Interviewer: The target is a DUF3006 domain-containing protein from an unclassified Sporosarcina, possibly just one domain of it, and the binder is a nanobody.

Target sequence: MQRVVTGYIDRIEEERFAVLLVKDTGEEFITDVTALPESAREGVYLTITLTDGEITQLVIDRQETEVMEQKIEEQLKKIKSRSKGSRFKRG

Starting nanobody: QVQLQESGGGLVQAGGSLTLSCAVSGLTLSTSTMGWFRQAPGKEREFVAAIRWSSGSTYYTDSVKGRFTISRDNAKNTVFLQMNSLKPEDTAVYYCAAAKAIIIGPYVYEKFYNYWGQGTQVTVSS

Predicted complex (target, then binder):
């Protein structure tokens, strides 16, 4: 049975192992980085094709990756701005 | 609270058979990977076998292929290790381990298993 889900590379450990998290379900997959598409890195979103519980295809979801990178950048600017204000008020 | 409890260890003659069981509680197994590891005296713990719960896909270290079978019983939340044609070299403490993740590839690496049982001794006499 085939499933197609959206997930992302949560982290890469020891430059060998990729931890993938499925966006909607929170399922976690651990696989070898050699199974990743070229140019995939932490924070990249993937279209993950599962056949009978096995990953059979990983494709970079460029649109979703770009959307999330922009959201993360905006949140970081917000946190840094708030931190500066809090530091001044706290003294 | 996740608990893994091994049973079925003991003393057996070379060429004999033994079945280990691992009862699992407190973990959603449908998205998990279960493993068996073993540690002989004076040696580092080593991978023996793994099973991805949902698919039933199994993996074995080379030294046990054809002799050991990992399996699971969904109704009992239990993982088994059937050990046939036992050798003195199989003497070790056998540990059940569980990963919250579906492990594809690096199933031999202890660091990916989040929960561990207490171990059960298997002794194979010549």
């Amino acid at each position: 049975m085939q499933r197609v889900v959206t997930g992302y590379i949560d982290r890469i450990e020891e430059e060998r192992f990729a931890v993938l998290l499925v966006k909607d379900t929170g399922e976690e997959f651990i696989t070898d980085v050699t199974a990743l598409p070229e140019s995939a890195r932490e924070g990249v979103y993937l279209t993950i094709t599962l056949t009978d519980g096995e990953i059979t295809q990983l494709v970079i979801d460029r649109q979703e990756t770009e959307v999330m990178e922009q959201k993360i950048e905006e949140q970081l600017k917000k946190i840094k701005s708030r931190s500066k204000g809090s530091r001044f008020k706290r003294g | 609270q996740v608990q893994l409890q091994e049973s079925g260890g003991g003393l057996v003659q070379a060429g004999g058979s033994l079945t280990l069981s691992c009862a699992v509680s407190g973990l959603t197994l449908s998205t998990s990977t279960m493993g068996w590891f073993r540690q002989a005296p004076g040696k580092e713990r080593e991978f023996v076998a793994a099973i991805r719960w949902s698919s039933g896909s199994t993996y074995y270290t080379d030294s046990v292929k054809g002799r050991f079978t990992i399996s699971r019983d969904n109704a009992k939340n239990t993982v088994f290790l059937q050990m046939n044609s036992l050798k003195p070299e199989d003497t070790a403490v056998y540990y059940c381990a569980a990963a919250k993740a579906i492990i594809i590839g690096p199933y031999v690496y202890e660091k990916f298993y989040n929960y561990w049982g207490q171990g059960t001794q298997v002794t194979v006499s010549s």

Where do they meet?

Designer: Mostly on target strands, spanning E27 to D32, with E13, E14, R16, F17 and D52 to I55 nearby. The nanobody reaches them mainly through CDR3, helped by CDR2. Numbering is sequential along each chain, not an antibody scheme. Structures are computed and each edit's effect is inferred from the predicted interface, so nothing is measured. Each step edits the best nanobody so far, the baseline.

Interviewer: What does I to R at position 102 do?

Designer: Predicted binding improves, making this the baseline. This CDR3 residue keeps its backbone hydrogen bonds with target E28 and I30 and its packing against F29. Arginine adds a salt bridge to E27 and a hydrogen bond to the G53 backbone, which plausibly outweigh its closeness to the target's positive R3. Binder S55 also gains contact with target E54.

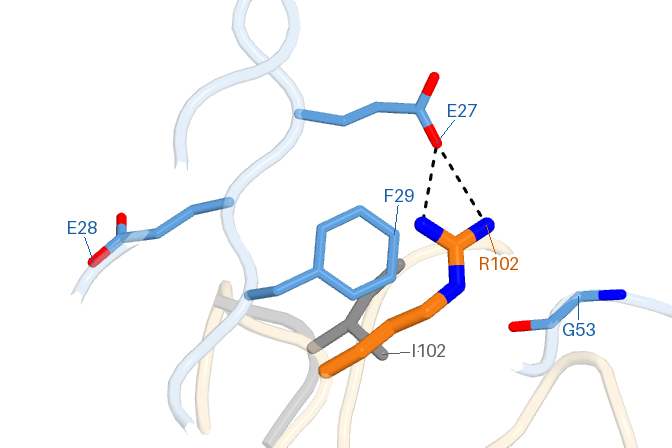
I to R at position 102, with the old side chain gray, the new one orange, and target E27, E28, F29 and G53 blue. Each close-up shows one of several predicted models, with close polar atoms joined by dashes; the discussion ignores those that don't recur across predictions.

Interviewer: And R to Q at position 52, in CDR2?

Designer: The calculation disfavors it. Arginine lies against target E54 and forms a salt bridge with it, whereas glutamine finds no lasting contact, which may explain the loss.

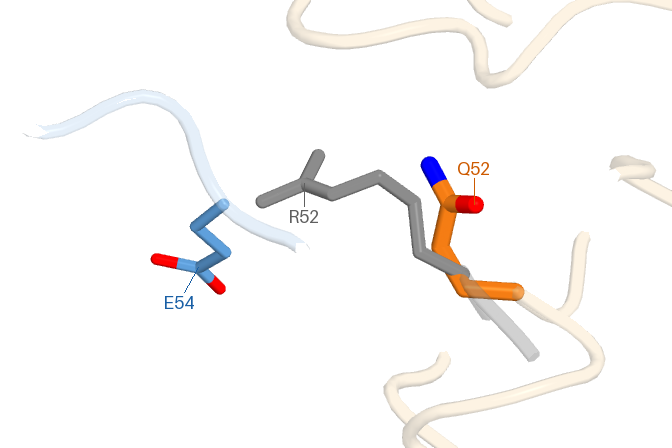
R to Q at position 52, beside target E54.

Interviewer: What about I to Q at position 104?

Designer: The modelled interface improves, and the edit stays. This CDR3 position still hydrogen-bonds to target I30 and T31 through its backbone and still touches I55. Glutamine trades packing on F29 for E54 and adds a hydrogen bond to the I55 backbone. Isoleucine's side chain cannot make that bond, so it is a likely source of the gain.

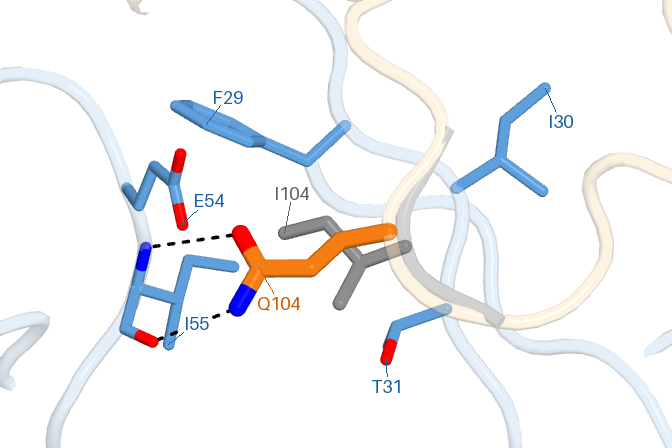
I to Q at position 104, among target F29, I30, T31, E54 and I55.

Interviewer: How does K to S at position 111 fare?

Designer: Predicted binding is sharply reduced. This CDR3 lysine forms salt bridges with target E13 and E14 and rests on F17. With serine, the nanobody cannot be placed reliably, probably because a short, neutral side chain cannot serve that acidic patch.

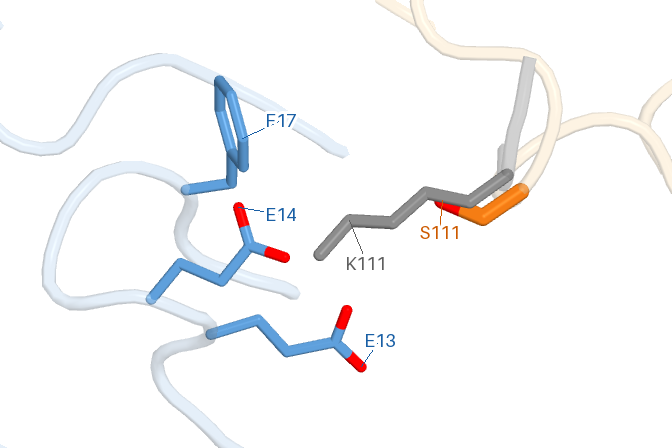
K to S at position 111, near target E13, E14 and F17.

Interviewer: The next step pairs T to N at position 31 with F to Q at position 112.

Designer: That is expected to be a much weaker binder, and its pose is uncertain. In the baseline, binder T31 in CDR1 touches target E27, while F112 in CDR3 covers target F17 and I30. Losing aromatic packing on that hydrophobic surface could be costly, but neither edit is isolated.

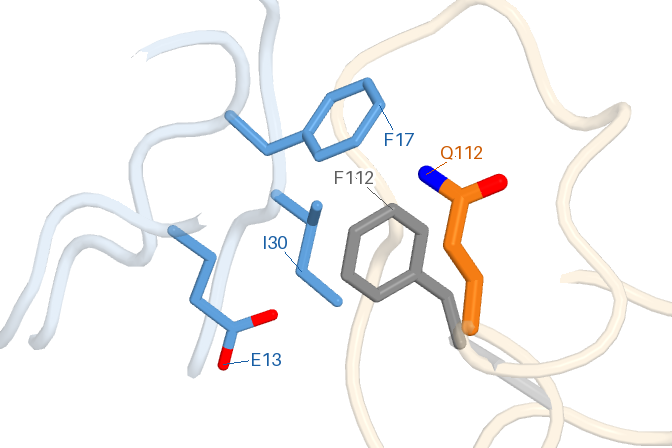
F to Q at position 112, overlaid on the earlier pose, with target E13, F17 and I30.

Interviewer: What happens with I to N at position 103?

Designer: The modelled interface deteriorates badly, leaving no dependable pose. This CDR3 isoleucine only grazes target I30, so its contacts don't explain a loss this large.

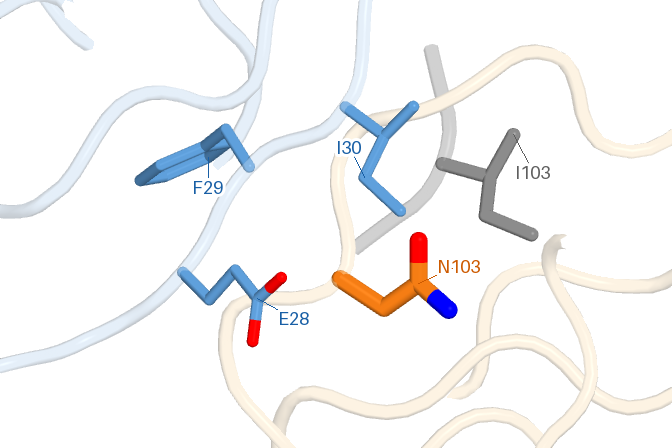
I to N at position 103, overlaid on the earlier pose, with target E28, F29 and I30.

Interviewer: And T to S at position 31 with S to N at position 55?

Designer: Predicted binding is reduced. Binder residue 31 loses its steady contact with target E27. In CDR2, residue 55 gives up packing and hydrogen bonding with target E54, instead touching D52 and bonding to its backbone. Either change could be responsible.

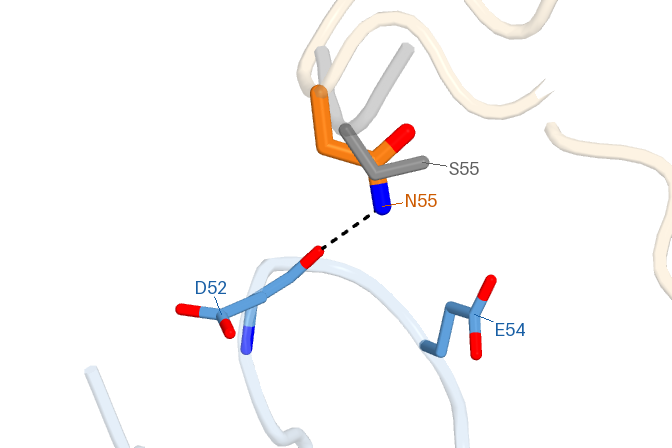
S to N at position 55, with target D52 and E54.

Interviewer: What about Q to I at position 104 with G to N at position 105?

Designer: The pair is strongly disfavored by the calculation, and no clear pose emerges. The reversion removes glutamine's hydrogen bond to target I55. Binder G105 only brushes target D32, but glycine may permit a loop shape that asparagine strains. The design held a pose with I104 earlier, which casts suspicion on position 105 without settling it.

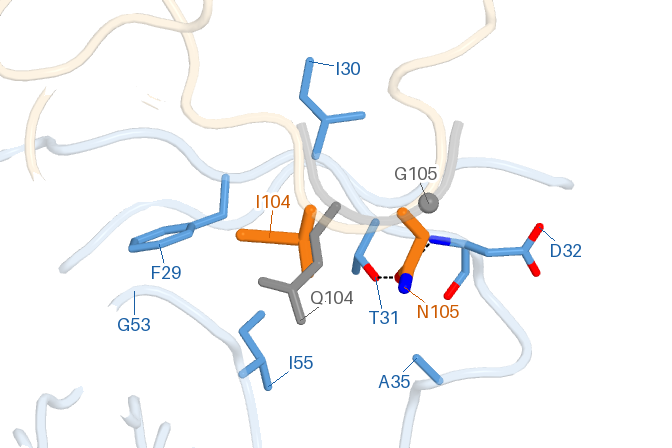
Q to I at position 104 and G to N at position 105, near target F29 to D32 and I55.

Interviewer: How about Y to N at position 109?

Designer: Predicted binding falls steeply. This CDR3 tyrosine hydrogen-bonds to target R16 and leans on F17. Asparagine may be too short to do the same, though the variant has no trustworthy pose to inspect.

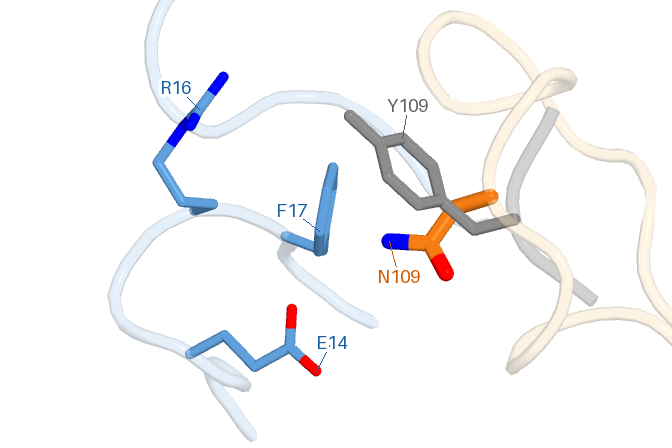
Y to N at position 109, near target E14, R16 and F17.

Interviewer: And Y to R at position 109?

Designer: It is expected to be a weaker binder, so tyrosine stays. Arginine keeps the packing on target F17 and gains a salt bridge with E14. However, the hydrogen bond to R16 gives way to neighboring positive charges, a possible cost.

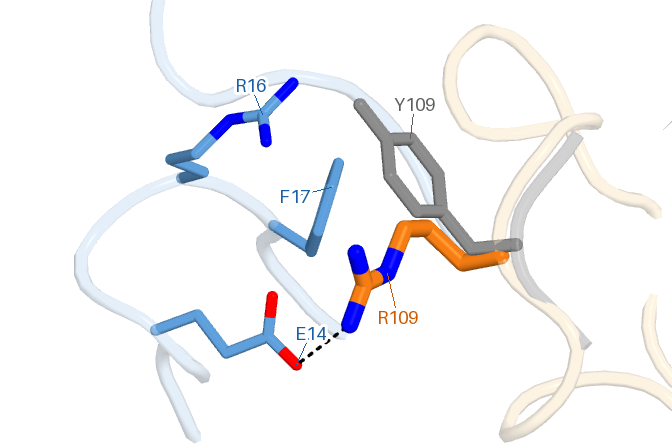
Y to R at position 109, near target E14, R16 and F17.

Interviewer: What does P to A at position 106 do?

Designer: The modelled interface deteriorates greatly, and the nanobody's placement becomes unreliable. This CDR3 proline sits against target F17, I30 and T31. Alanine changes both that packing and the backbone shapes available to the loop, and either could matter.

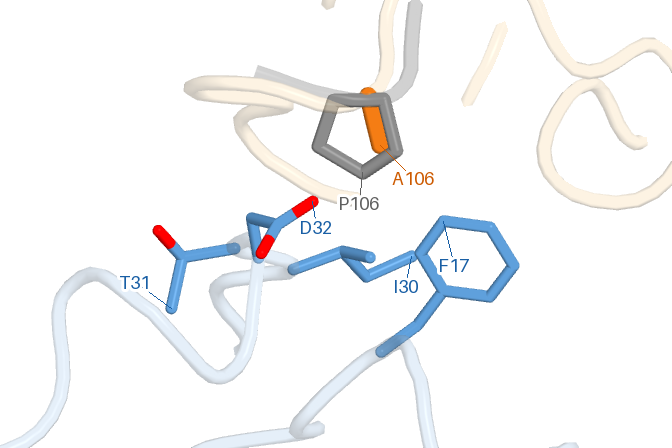
P to A at position 106, with target F17, I30, T31 and D32.

Interviewer: And R to I at position 102 together with P to A at position 106?

Designer: Predicted binding is again far lower, with no settled pose. The salt bridge to target E27 is removed along with the proline. The alanine alone causes a large loss, so this says little about position 102.

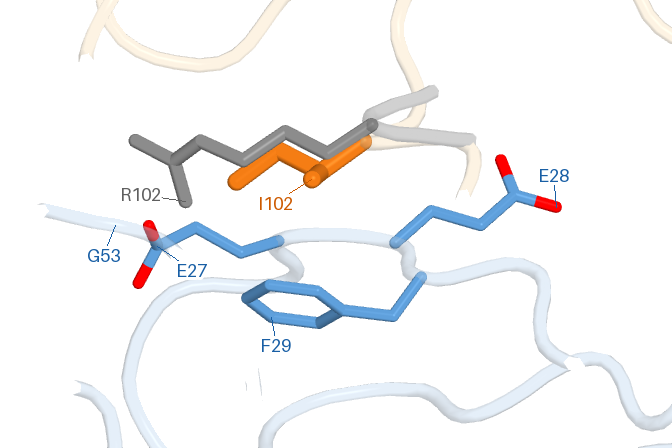
R to I at position 102, with target E27, E28, F29 and G53.

Interviewer: What about R to I at position 52?

Designer: The calculation favors it, and it joins the baseline. Isoleucine loses the salt bridge with target E54 but still packs against that residue, and binder R102 regains a hydrogen bond to the target's G53 backbone. Since glutamine holds no contact here, packing may count for more than charge.

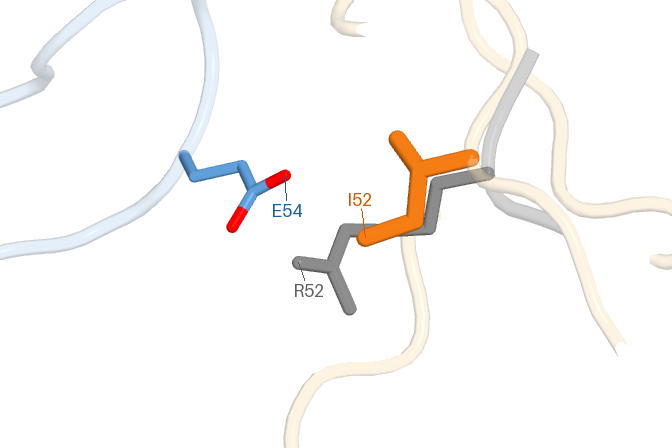
R to I at position 52, beside target E54.

Interviewer: How does Y to R at position 109 fare on this baseline?

Designer: It is expected to be a far weaker binder. Arginine again swaps the hydrogen bond to target R16 for a salt bridge with E14, while staying on F17. Elsewhere, binder K111 leaves target F17, and binder R102 approaches the target's like-charged R3. These shifts may contribute, but don't clearly explain the size of the drop.

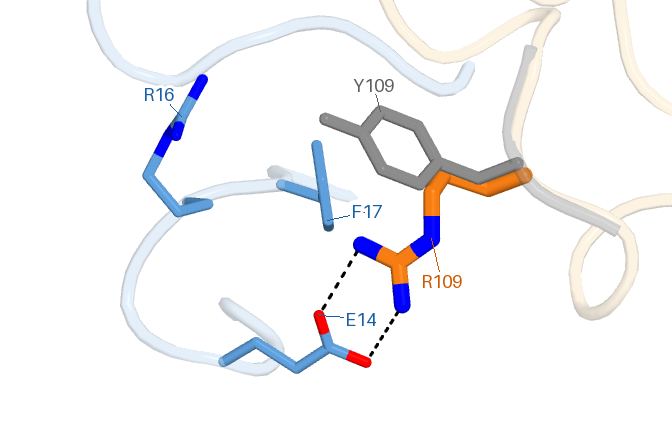
Y to R at position 109, with target E14, R16 and F17.

Interviewer: And R to Q at position 102?

Designer: Predicted binding is reduced. The backbone bonds with target E28 and I30 and the packing on F29 survive, but the E27 salt bridge and G53 hydrogen bond disappear, and binder I52 loses touch with target E54. That suggests a neutral polar side chain falls short here.

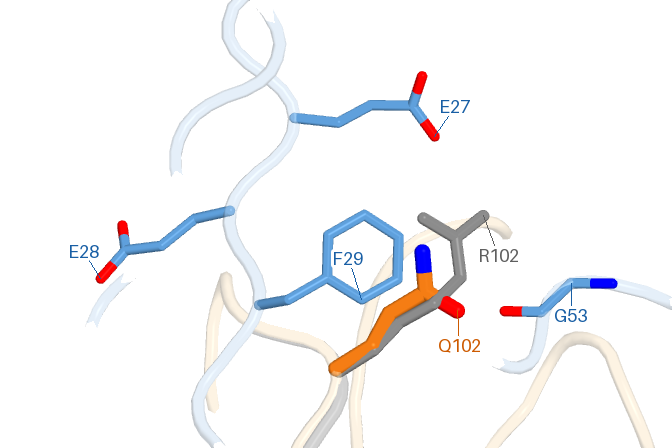
R to Q at position 102, with target E27, E28, F29 and G53.

Interviewer: What comes of P to G at position 106 with Y to R at position 109?

Designer: The modelled interface improves, and both edits are carried forward. Glycine gives up proline's packing and only skims target F17. Arginine replaces tyrosine's bond to target R16 with a salt bridge to E14, staying on F17 and close to R16's positive charge. Binder G105 gains a backbone hydrogen bond with target I30, and binder F112 reaches target E13. Meanwhile, binder Q104 loses its bond to target T31, and binder K111 leaves target F17.

Perhaps glycine lets the loop settle along the target strand in a way that accommodates arginine. Arginine alone is disfavored and glycine alone is untested, so the credit belongs to the pair.

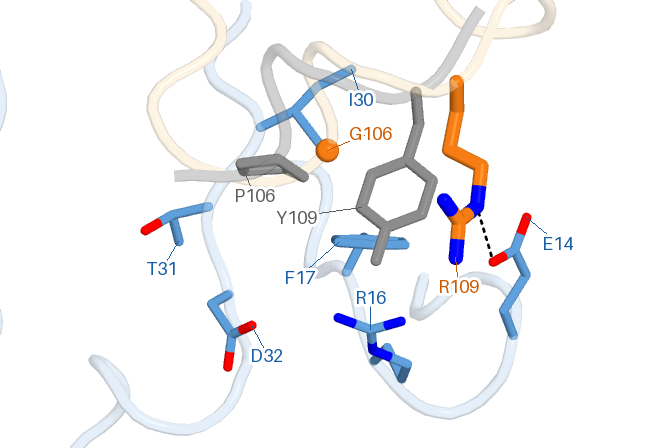
P to G at position 106 and Y to R at position 109, near target E14, R16, F17 and I30.

Interviewer: What about A to L at position 101 with Q to V at position 104?

Designer: The calculation heavily disfavors them and gives no convincing pose. Binder A101 in CDR3 fits against target E28 and I30, where leucine may be too bulky. Valine cannot make glutamine's side-chain hydrogen bond to target I55. The effects can't be separated.

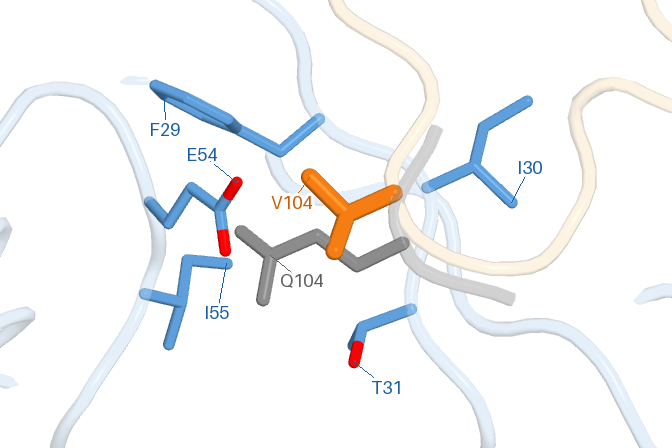
Q to V at position 104, among target F29, I30, T31, E54 and I55.

Interviewer: And R to K at position 102?

Designer: Predicted binding is essentially unchanged, so the baseline keeps arginine. Lysine reproduces the salt bridge to target E27, the hydrogen bonds with E28, I30 and G53, and the packing on F29, although binder I52 loses contact with target E54. Either long, positive side chain appears to serve.

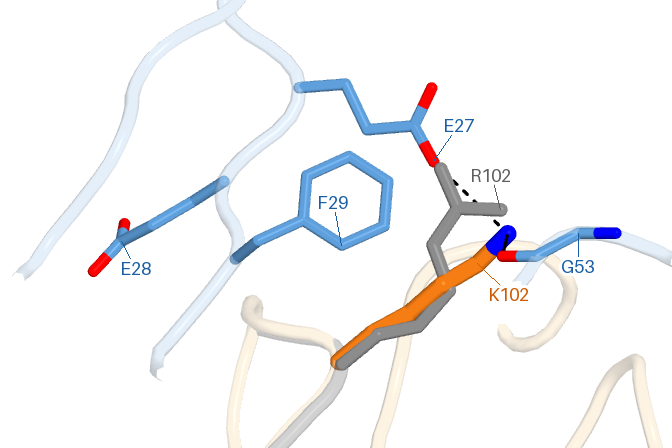
R to K at position 102, with target E27, E28, F29 and G53.

Interviewer: Which design comes out best overall?

Designer: The one carrying I52, R102, Q104, G106 and R109. It is expected to be a much stronger binder than the starting nanobody, and its interface is predicted with confidence.

Final sequence: QVQLQESGGGLVQAGGSLTLSCAVSGLTLSTSTMGWFRQAPGKEREFVAAIIWSSGSTYYTDSVKGRFTISRDNAKNTVFLQMNSLKPEDTAVYYCAAAKARIQGGYVREKFYNYWGQGTQVTVSS

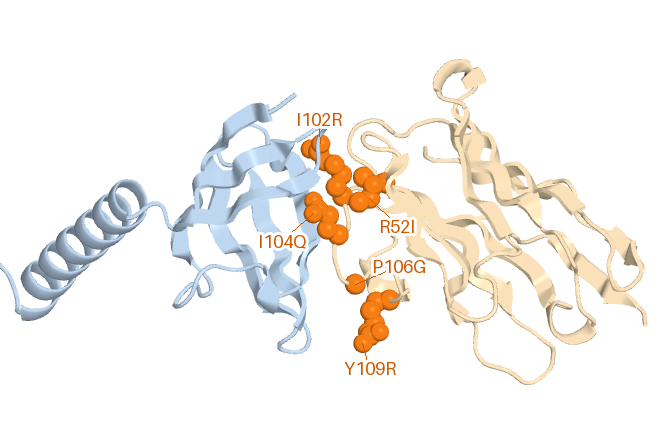
The whole final complex, with the target pale blue, the binder pale orange, and side chains that differ from the start as orange spheres.

Interviewer: So what does this target want from a binder?

Designer: The predictions favor a CDR3 that pairs with the target strand at E28 and I30 through the backbones of binder residues 102, 104 and 105. They favor positive side chains facing the acids: arginine or lysine at 102 for target E27, and lysine at 111 for target E13 and E14. Glutamine suits 104, where it reaches the target's I55 backbone.

The favored design also keeps hydrophobic A101, I103 and F112 over target I30, with F112 covering F17 too. In CDR2, it meets target E54 with packing from I52 and hydrogen bonds from S55 and S57. Arginine at 109 is favored only alongside glycine at 106.

The predictions argue against glutamine at 52 or 102, asparagine at 103 or 109, alanine at 106 and serine at 111. They also suggest caution about enlarging binder residues 101 or 105, making 112 polar, or altering 31 and 55, though that evidence comes only from paired edits.